Q: What surface of the target does the binder cover?

A: The target is an antibiotic biosynthesis monooxygenase from Actinomycetes, possibly one domain of it. The binder, a nanobody, covers a patch of helix, loop and strand rich in charged side chains. All structures and binding effects here are inferred by computation, not observed.

Q: These are the sequences, each numbered sequentially, without antibody numbering.

Target: MYVCVNRIRVIGSTEEYERVYREGSDFMATLPGHVRHKLLRSQREPAVYFSVAEWTDAESYRRMCEVPKVREIFDQVSDIIELENHECLIAYQGE

Starting nanobody: QVQLQESGGGLVQAGGSLRLSCAASGSIDSIWSMGWYRQAPGKEREFVAGIDSLGNTSYADSVKGRFTISRDNDTVYLQMNSLKPEDTAVYYCAALVFESGPPRTLRSYWGQGTQVTVSS

The predicted pose of the binder on its target:
């Protein structure tokens, strides 16, 4: 399980960011190796989001990043966000 | 800002070879990935080959075994062997880049494209 955690600060329209995220999320869900994703609104930092996306492995994540439509979707918001990206493996999962 | 400059395109006979280059310049903190895409007339732009910051490579099925991507610092190369007329397209360099300076953000950049024409 390969987990991508992003911290996103929106410096433009948060409504536009959430709309584009939903479009990207719907498309990414059609790609091989997608497991699940969430977009979280920070309750302490204005206009800050966290995305948590799970992929079966690092290769499926890299292939997703290479899809032209994924690039097209990211381009819609690149000017209105600041991004901090973290690619992770699960160290522990409680149940 | 970051700029990508492609070179090395041209006209070649089927079965021939070409080597494309793409140099990235500008306010670069780190390059997340670089790669090559292509677009033939009337078709959608498609992924050809990519290389990430760890050196992992990926290839479209249609070019696997014929094309080799490599990277030296901020320059990416595509060695194209055994070219077929179906490889005729405009080839675009693309990069995902963390730019220098605050705030740090990941941005997508594209080159202007270089024409590759493979005659039969």
């Amino acid at each position: 399980m390969y987990v991508c955690v992003n911290r996103i600060r929106v410096i433009g329209s948060t409504e536009e960011y959430e709309r584009v995220y939903r479009e990207g999320s719907d498309f990414m869900a059609t790609l091989p190796g997608h497991v699940r994703h969430k977009l979280l609104r920070s309750q302490r930092e204005p206009a800050v989001y966290f995305s948590v996306a799970e992929w079966t492995d690092a290769e499926s994540y890299r292939r997703m990043c290479e899809v032209p439509k994924v690039r097209e979707i990211f381009d819609q918001v690149s000017d209105i966000i600041e991004l901090e990206n973290h690619e992770c493996l699960i160290a522990y999962q409680g149940e | 800002q970051v700029q990508l400059q492609e070179s090395g395109g041209g006209l070649v006979q089927a079965g021939g070879s070409l080597r494309l280059s793409c140099a990235a310049s500008g306010s670069i903190d780190s390059i997340w990935s670089m790669g090559w895409y292509r677009q033939a007339p009337g078709k959608e732009r498609e992924f050809v080959a990519g290389i990430d910051s760890l050196g992992n490579t990926s290839y479209a099925d249609s070019v696997k075994g014929r094309f080799t991507i490599s990277r030296d610092n901020d320059t990416v190369y595509l060695q194209m062997n055994s070219l077929k007329p179906e490889d005729t397209a405009v080839y675009y360099c693309a990069a995902l880049v963390f730019e220098s300076g605050p705030p740090r953000t990941l941005r997508s950049y594209w080159g202007q494209g270089t024409q590759v024409t493979v005659s039969s």

Each round alters the incumbent, the best design so far. Does binding get better or worse with W32I, D52S and F98W together?

A: Much worse, most likely. In the starting design, the binder's Trp32 in CDR1 lies against the target's Asn85 and Glu87, Asp52 in CDR2 forms a salt bridge with target Arg62, and Phe98 in CDR3 grazes target Leu83 and Asn85. The variant has no reliable pose, and no single change can be blamed.

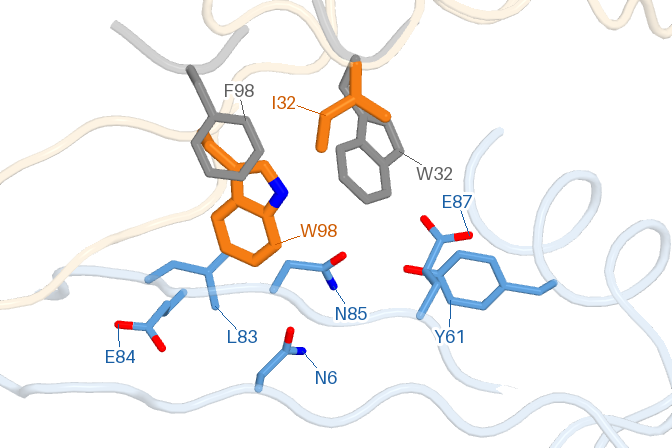
W32I and F98W, overlaid on the earlier pose near target Leu83, Asn85 and Glu87, with old side chains gray, new ones orange and target residues blue. Only one of the repeated predictions is pictured each time, with dashes for its possible hydrogen bonds; the description keeps to bonds found in a majority of the models.

Q: Which way do G50S, S58R and R107G shift affinity?

A: Downward; affinity likely drops. In CDR2, Gly50 skims the target's Glu66 and Ser58 hydrogen-bonds to it, while Arg107 in CDR3 pairs with target Asp79. Glycine cannot keep that salt bridge, but with three changes and an uncertain pose, the cause stays open.

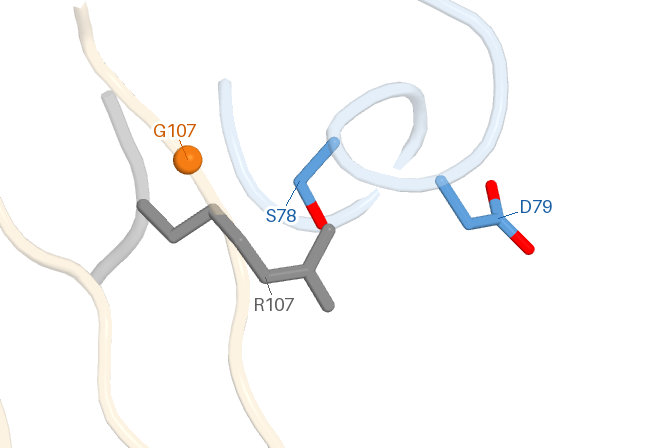
R107G beside target Ser78 and Asp79.

Q: Should I expect N56L, A95G and P103N to boost binding?

A: No, expect a steep decline. Asn56 in CDR2 rests against the target's Arg62, while Ala95 and Pro103 in CDR3 brush target Arg71 and Glu82. The variant cannot be placed with confidence. Adding glycine and removing proline might loosen CDR3, though neither is tested alone.

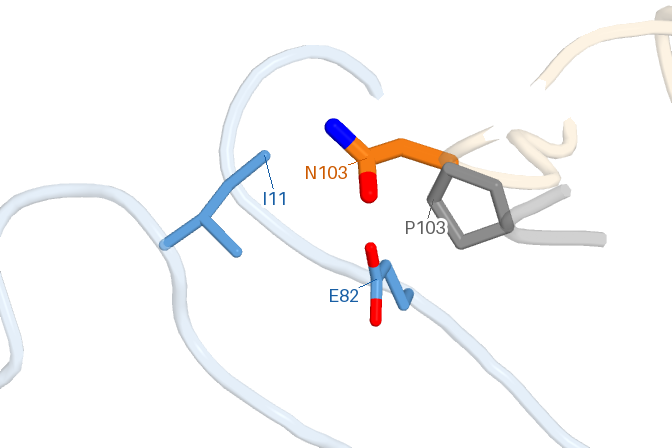
P103N near target Ile11 and Glu82.

Q: Is binding better or worse with S108R?

A: Worse, most likely. Ser108 in CDR3 sits at the edge of contact with the target's Arg71 and Asp75. No dependable pose emerges for arginine, which could in principle pair with the aspartate but may be too bulky or be repelled by Arg71.

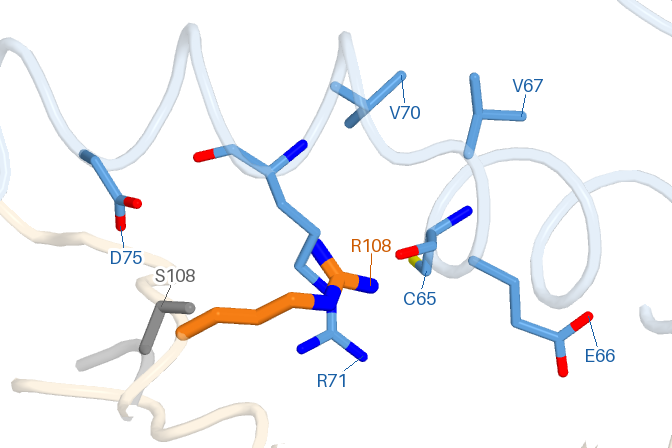
S108R, overlaid on the earlier pose near target Arg71 and Asp75.

Q: Predict the direction for L106V.

A: Downward; affinity likely falls. Leu106 in CDR3 makes only glancing contact with the target's Leu83. Valine is shorter and branches closer to the backbone, so it may fit less well, but its placement is unresolved.

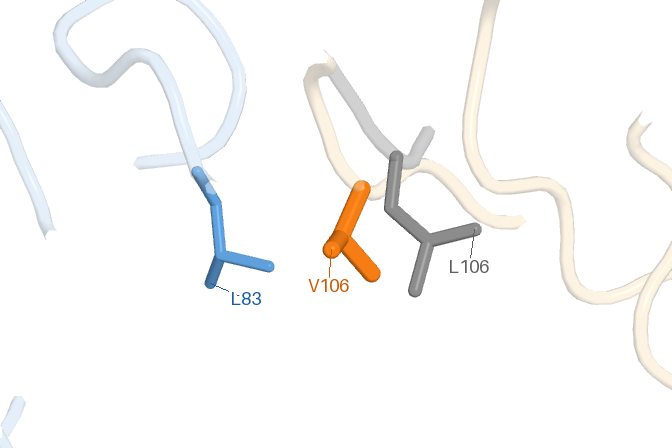
L106V next to target Leu83.

Q: Should I expect a boost from N56L, S58G and S108R?

A: No, a decline is likely. Glycine removes the Ser58 hydroxyl that bonds to the target's Glu66, leucine replaces the polar Asn56 beside target Arg62, and arginine again sits at binder position 108. The pose is uncertain. S108R is already unfavorable alone, so this says little about the other two.

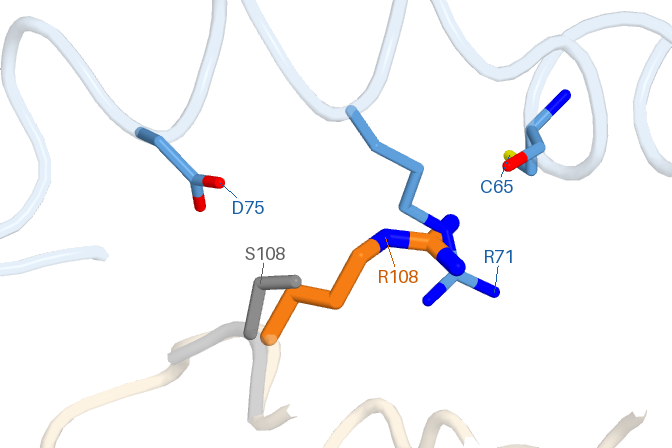
S108R, overlaid on the earlier pose near target Cys65, Arg71 and Asp75.

Q: With G50D, D52G and R107D, does the nanobody hold the target more or less tightly?

A: Far less tightly, most likely. The binder gives up its salt bridges to the target's Arg62 and Asp79, and gains acids at positions that face target Glu66 and Asp79 in the incumbent. Repulsion is plausible, but there is no trustworthy pose to separate the effects.

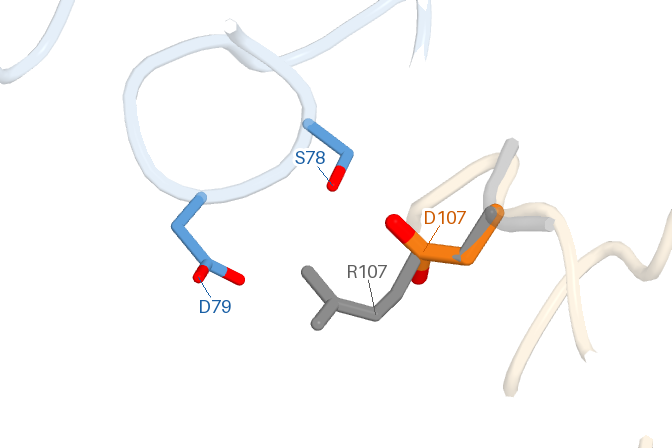
R107D, overlaid on the earlier pose beside target Ser78 and Asp79.

Q: Which way does R104D move affinity?

A: Sharply downward, by prediction. Arg104 in CDR3 only brushes the target's Glu82 and Leu83, and the variant finds no settled position. Charge acts beyond direct contact, so an acid may be unwelcome near this glutamate-bearing strand.

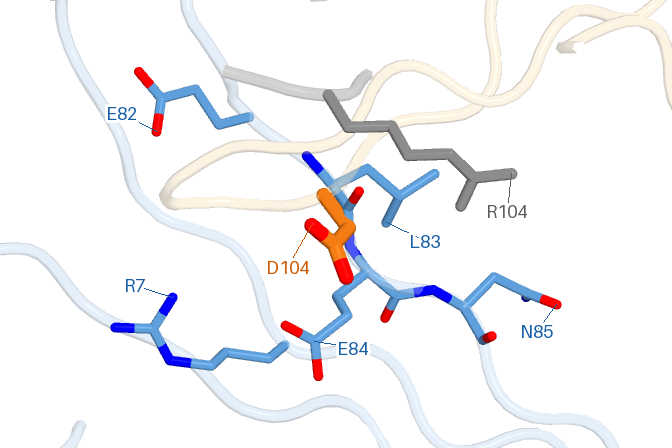
R104D, overlaid on the earlier pose along target Glu82, Leu83 and Glu84.

Q: Should R107N boost binding?

A: No, expect a large decline. Asparagine lacks the charge and reach with which Arg107 meets the target's Asp79, and no convincing pose remains. This lone change suggests that arginine matters here, without showing which of its properties counts.

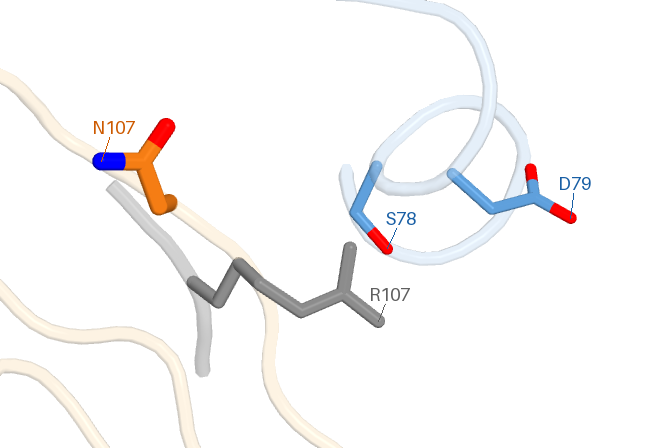
R107N beside target Ser78 and Asp79.

Q: Better or worse with S58H?

A: Worse, most likely. The small hydroxyl of Ser58 hydrogen-bonds to the target's Glu66. Histidine can also donate a hydrogen bond, but its ring may not fit the same geometry; the pose is too uncertain to tell.

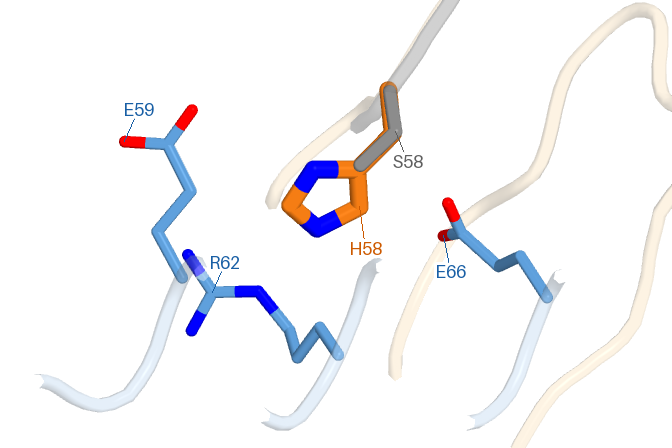
S58H, overlaid on the earlier pose near target Arg62 and Glu66.

Q: Predict how F98Y shifts affinity.

A: Downward, and likely by a lot. Phe98 lightly touches the target's Leu83 and Asn85. Tyrosine adds only a hydroxyl, yet the variant has no reliable placement. These light contacts do not explain so large an effect.

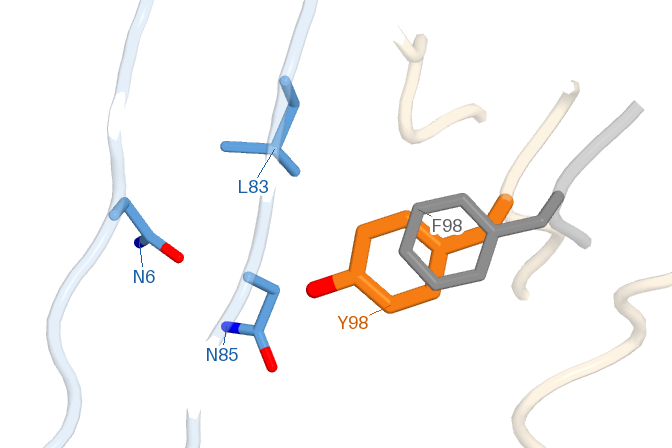
F98Y, overlaid on the earlier pose near target Asn6, Leu83 and Asn85.

Q: Should I expect W32K to boost binding?

A: Yes, a large boost is likely. Where tryptophan simply lies against the target's Asn85 and Glu87, lysine forms a salt bridge with Glu87 and hydrogen bonds with target Tyr61 and Asn85. A flexible, positive side chain appears to suit this polar spot.

Elsewhere, binder Ser58 gains a hydrogen bond to target Arg62, the Ala95 backbone gains one to target Arg71, and Phe98 settles against target Asn85. The salt bridges from binder Asp52 and Arg107 disappear, so neither seems indispensable. This variant becomes the incumbent.

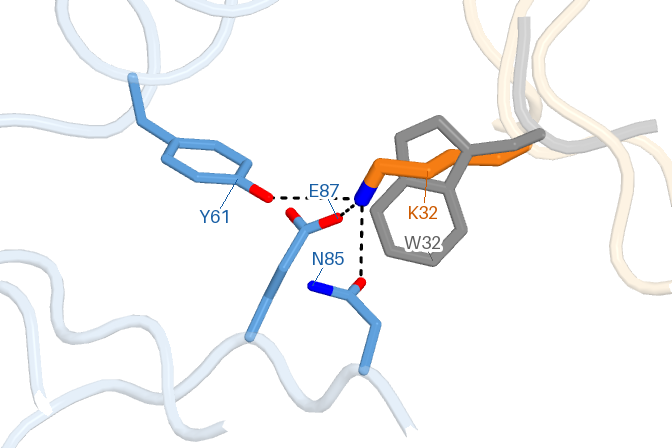
W32K among target Tyr61, Asn85 and Glu87.

Q: On that incumbent, is binding better or worse with D52W, T57D and A95S?

A: Better, most likely. Asp52 only rests against the target's Arg62, whereas Trp52 covers Arg62 and Cys65 and hydrogen-bonds to target Glu66. Thr57 in CDR2 grazes target Arg62, while Asp57 has no lasting contact. Ser95 keeps alanine's backbone bond to target Arg71.

Binder Lys32 now also leans on target Tyr61, and the Leu54 backbone bonds to target Arg62. Binder Asn56 and Ser58 lose their contacts with that arginine, and framework Lys64 is no longer close to the like-charged target Arg63. Tryptophan is a tempting explanation, but the gain belongs to the trio, and all three carry forward.

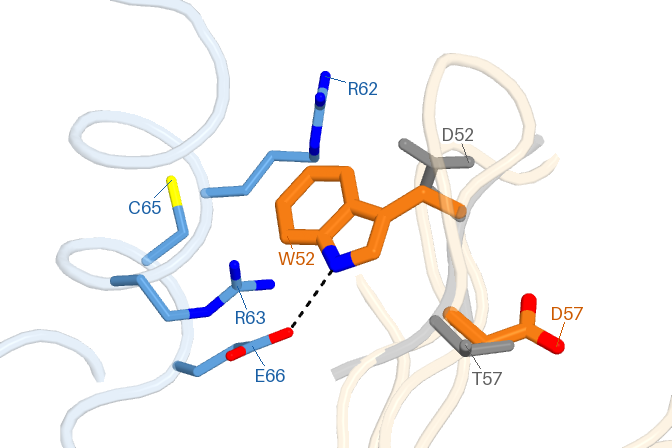
D52W and T57D near target Arg62, Arg63, Cys65 and Glu66.

Q: Which way does W52Y shift affinity?

A: Steeply downward, in all likelihood. Tyrosine is also aromatic, but has a smaller ring system and a differently placed donor. It may be unable to cover the target's Arg62 and Cys65 while bonding to Glu66 as tryptophan does, though its pose is unresolved.

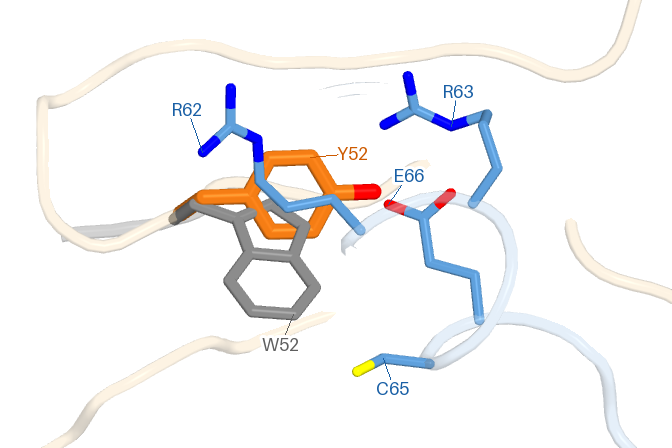
W52Y, overlaid on the earlier pose near target Arg62, Cys65 and Glu66.

Q: Should I expect a boost from A94S?

A: No, expect a large decline. Ala94, at the base of CDR3, skims the target's Arg71. Serine hydrogen-bonds to it, and binder Trp52 gains packing against target Glu66. However, the binder loses the Ser95 backbone bond to Arg71, the Thr105 bond to the backbone of target Leu83, and the Lys32 packing against target Tyr61. The new bond seems to come at the expense of the wider fit.

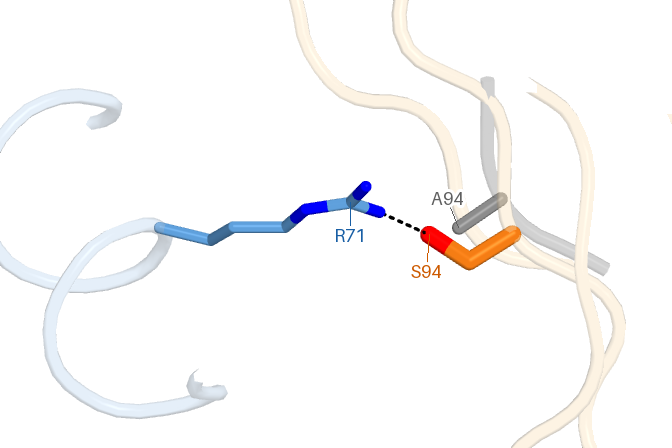
A94S beside target Arg71.

Q: Is the L106F variant a stronger or a weaker binder?

A: Much weaker, most likely. In the incumbent, Leu106 makes a backbone-to-backbone hydrogen bond with the target's Leu83 and nestles against Leu83 and Asn85. Phenylalanine yields no credible pose. Since valine also fares worse in the starting design, leucine's shape may matter more than hydrophobicity alone.

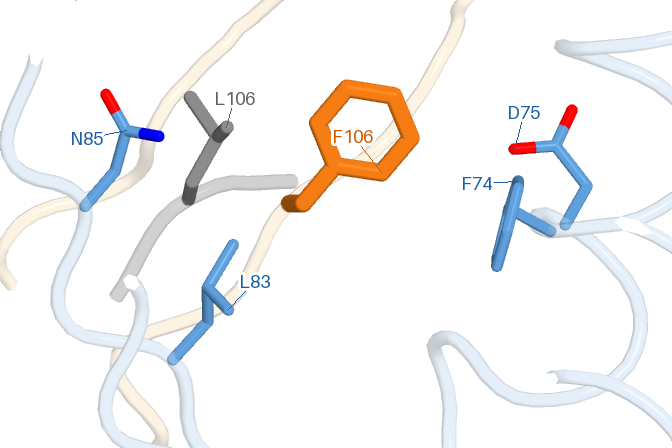
L106F near target Phe74, Asp75, Leu83 and Asn85.

Q: Which design comes out best?

A: The one carrying W32K, D52W, T57D and A95S. It is predicted to bind far better than the start, with a confidently modelled interface.

Final nanobody: QVQLQESGGGLVQAGGSLRLSCAASGSIDSIKSMGWYRQAPGKEREFVAGIWSLGNDSYADSVKGRFTISRDNDTVYLQMNSLKPEDTAVYYCASLVFESGPPRTLRSYWGQGTQVTVSS

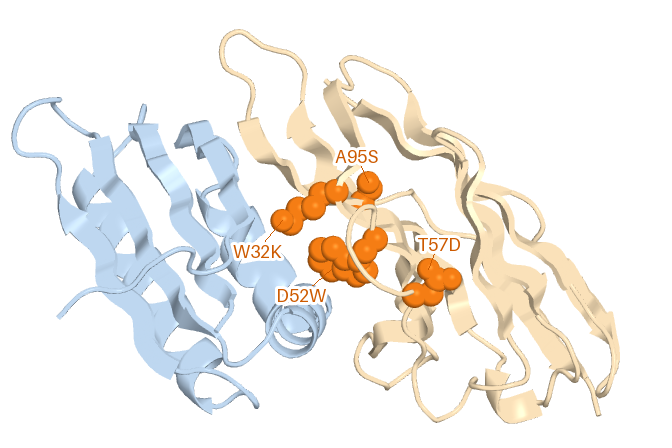
The final complex, with the target pale blue, the binder pale orange and side chains that differ from the start as orange spheres.

Q: What does this target want from a binder?

A: The predictions favor lysine at binder position 32, reaching the target's Tyr61, Asn85 and Glu87; this is the only gain traced to one change. Over the helical face, they favor tryptophan at 52 against target Arg62, Cys65 and Glu66, and a small serine at 58 bonding to target Arg63 and Glu66. The framework aromatics Tyr37 and Phe47 also cover Glu66, and Trp110 meets target Arg71 and Asp75, though none of these is varied.

In CDR3, they favor Phe98 and Leu106 against the target strand around Leu83 and Asn85, which binder Thr105 and Leu106 also hold through hydrogen bonds to its backbone. Binder Arg107 ends up bonding to the backbone of target Ser78 and Ile81, Ser108 to target Arg71 and Asp75, and the Ser95 backbone to Arg71.

They argue against an acid at binder position 104, asparagine at 107, bulky replacements at 58 or 108, and serine at 94 despite its extra hydrogen bond. Even conservative swaps at 52, 98 and 106 are predicted to weaken binding.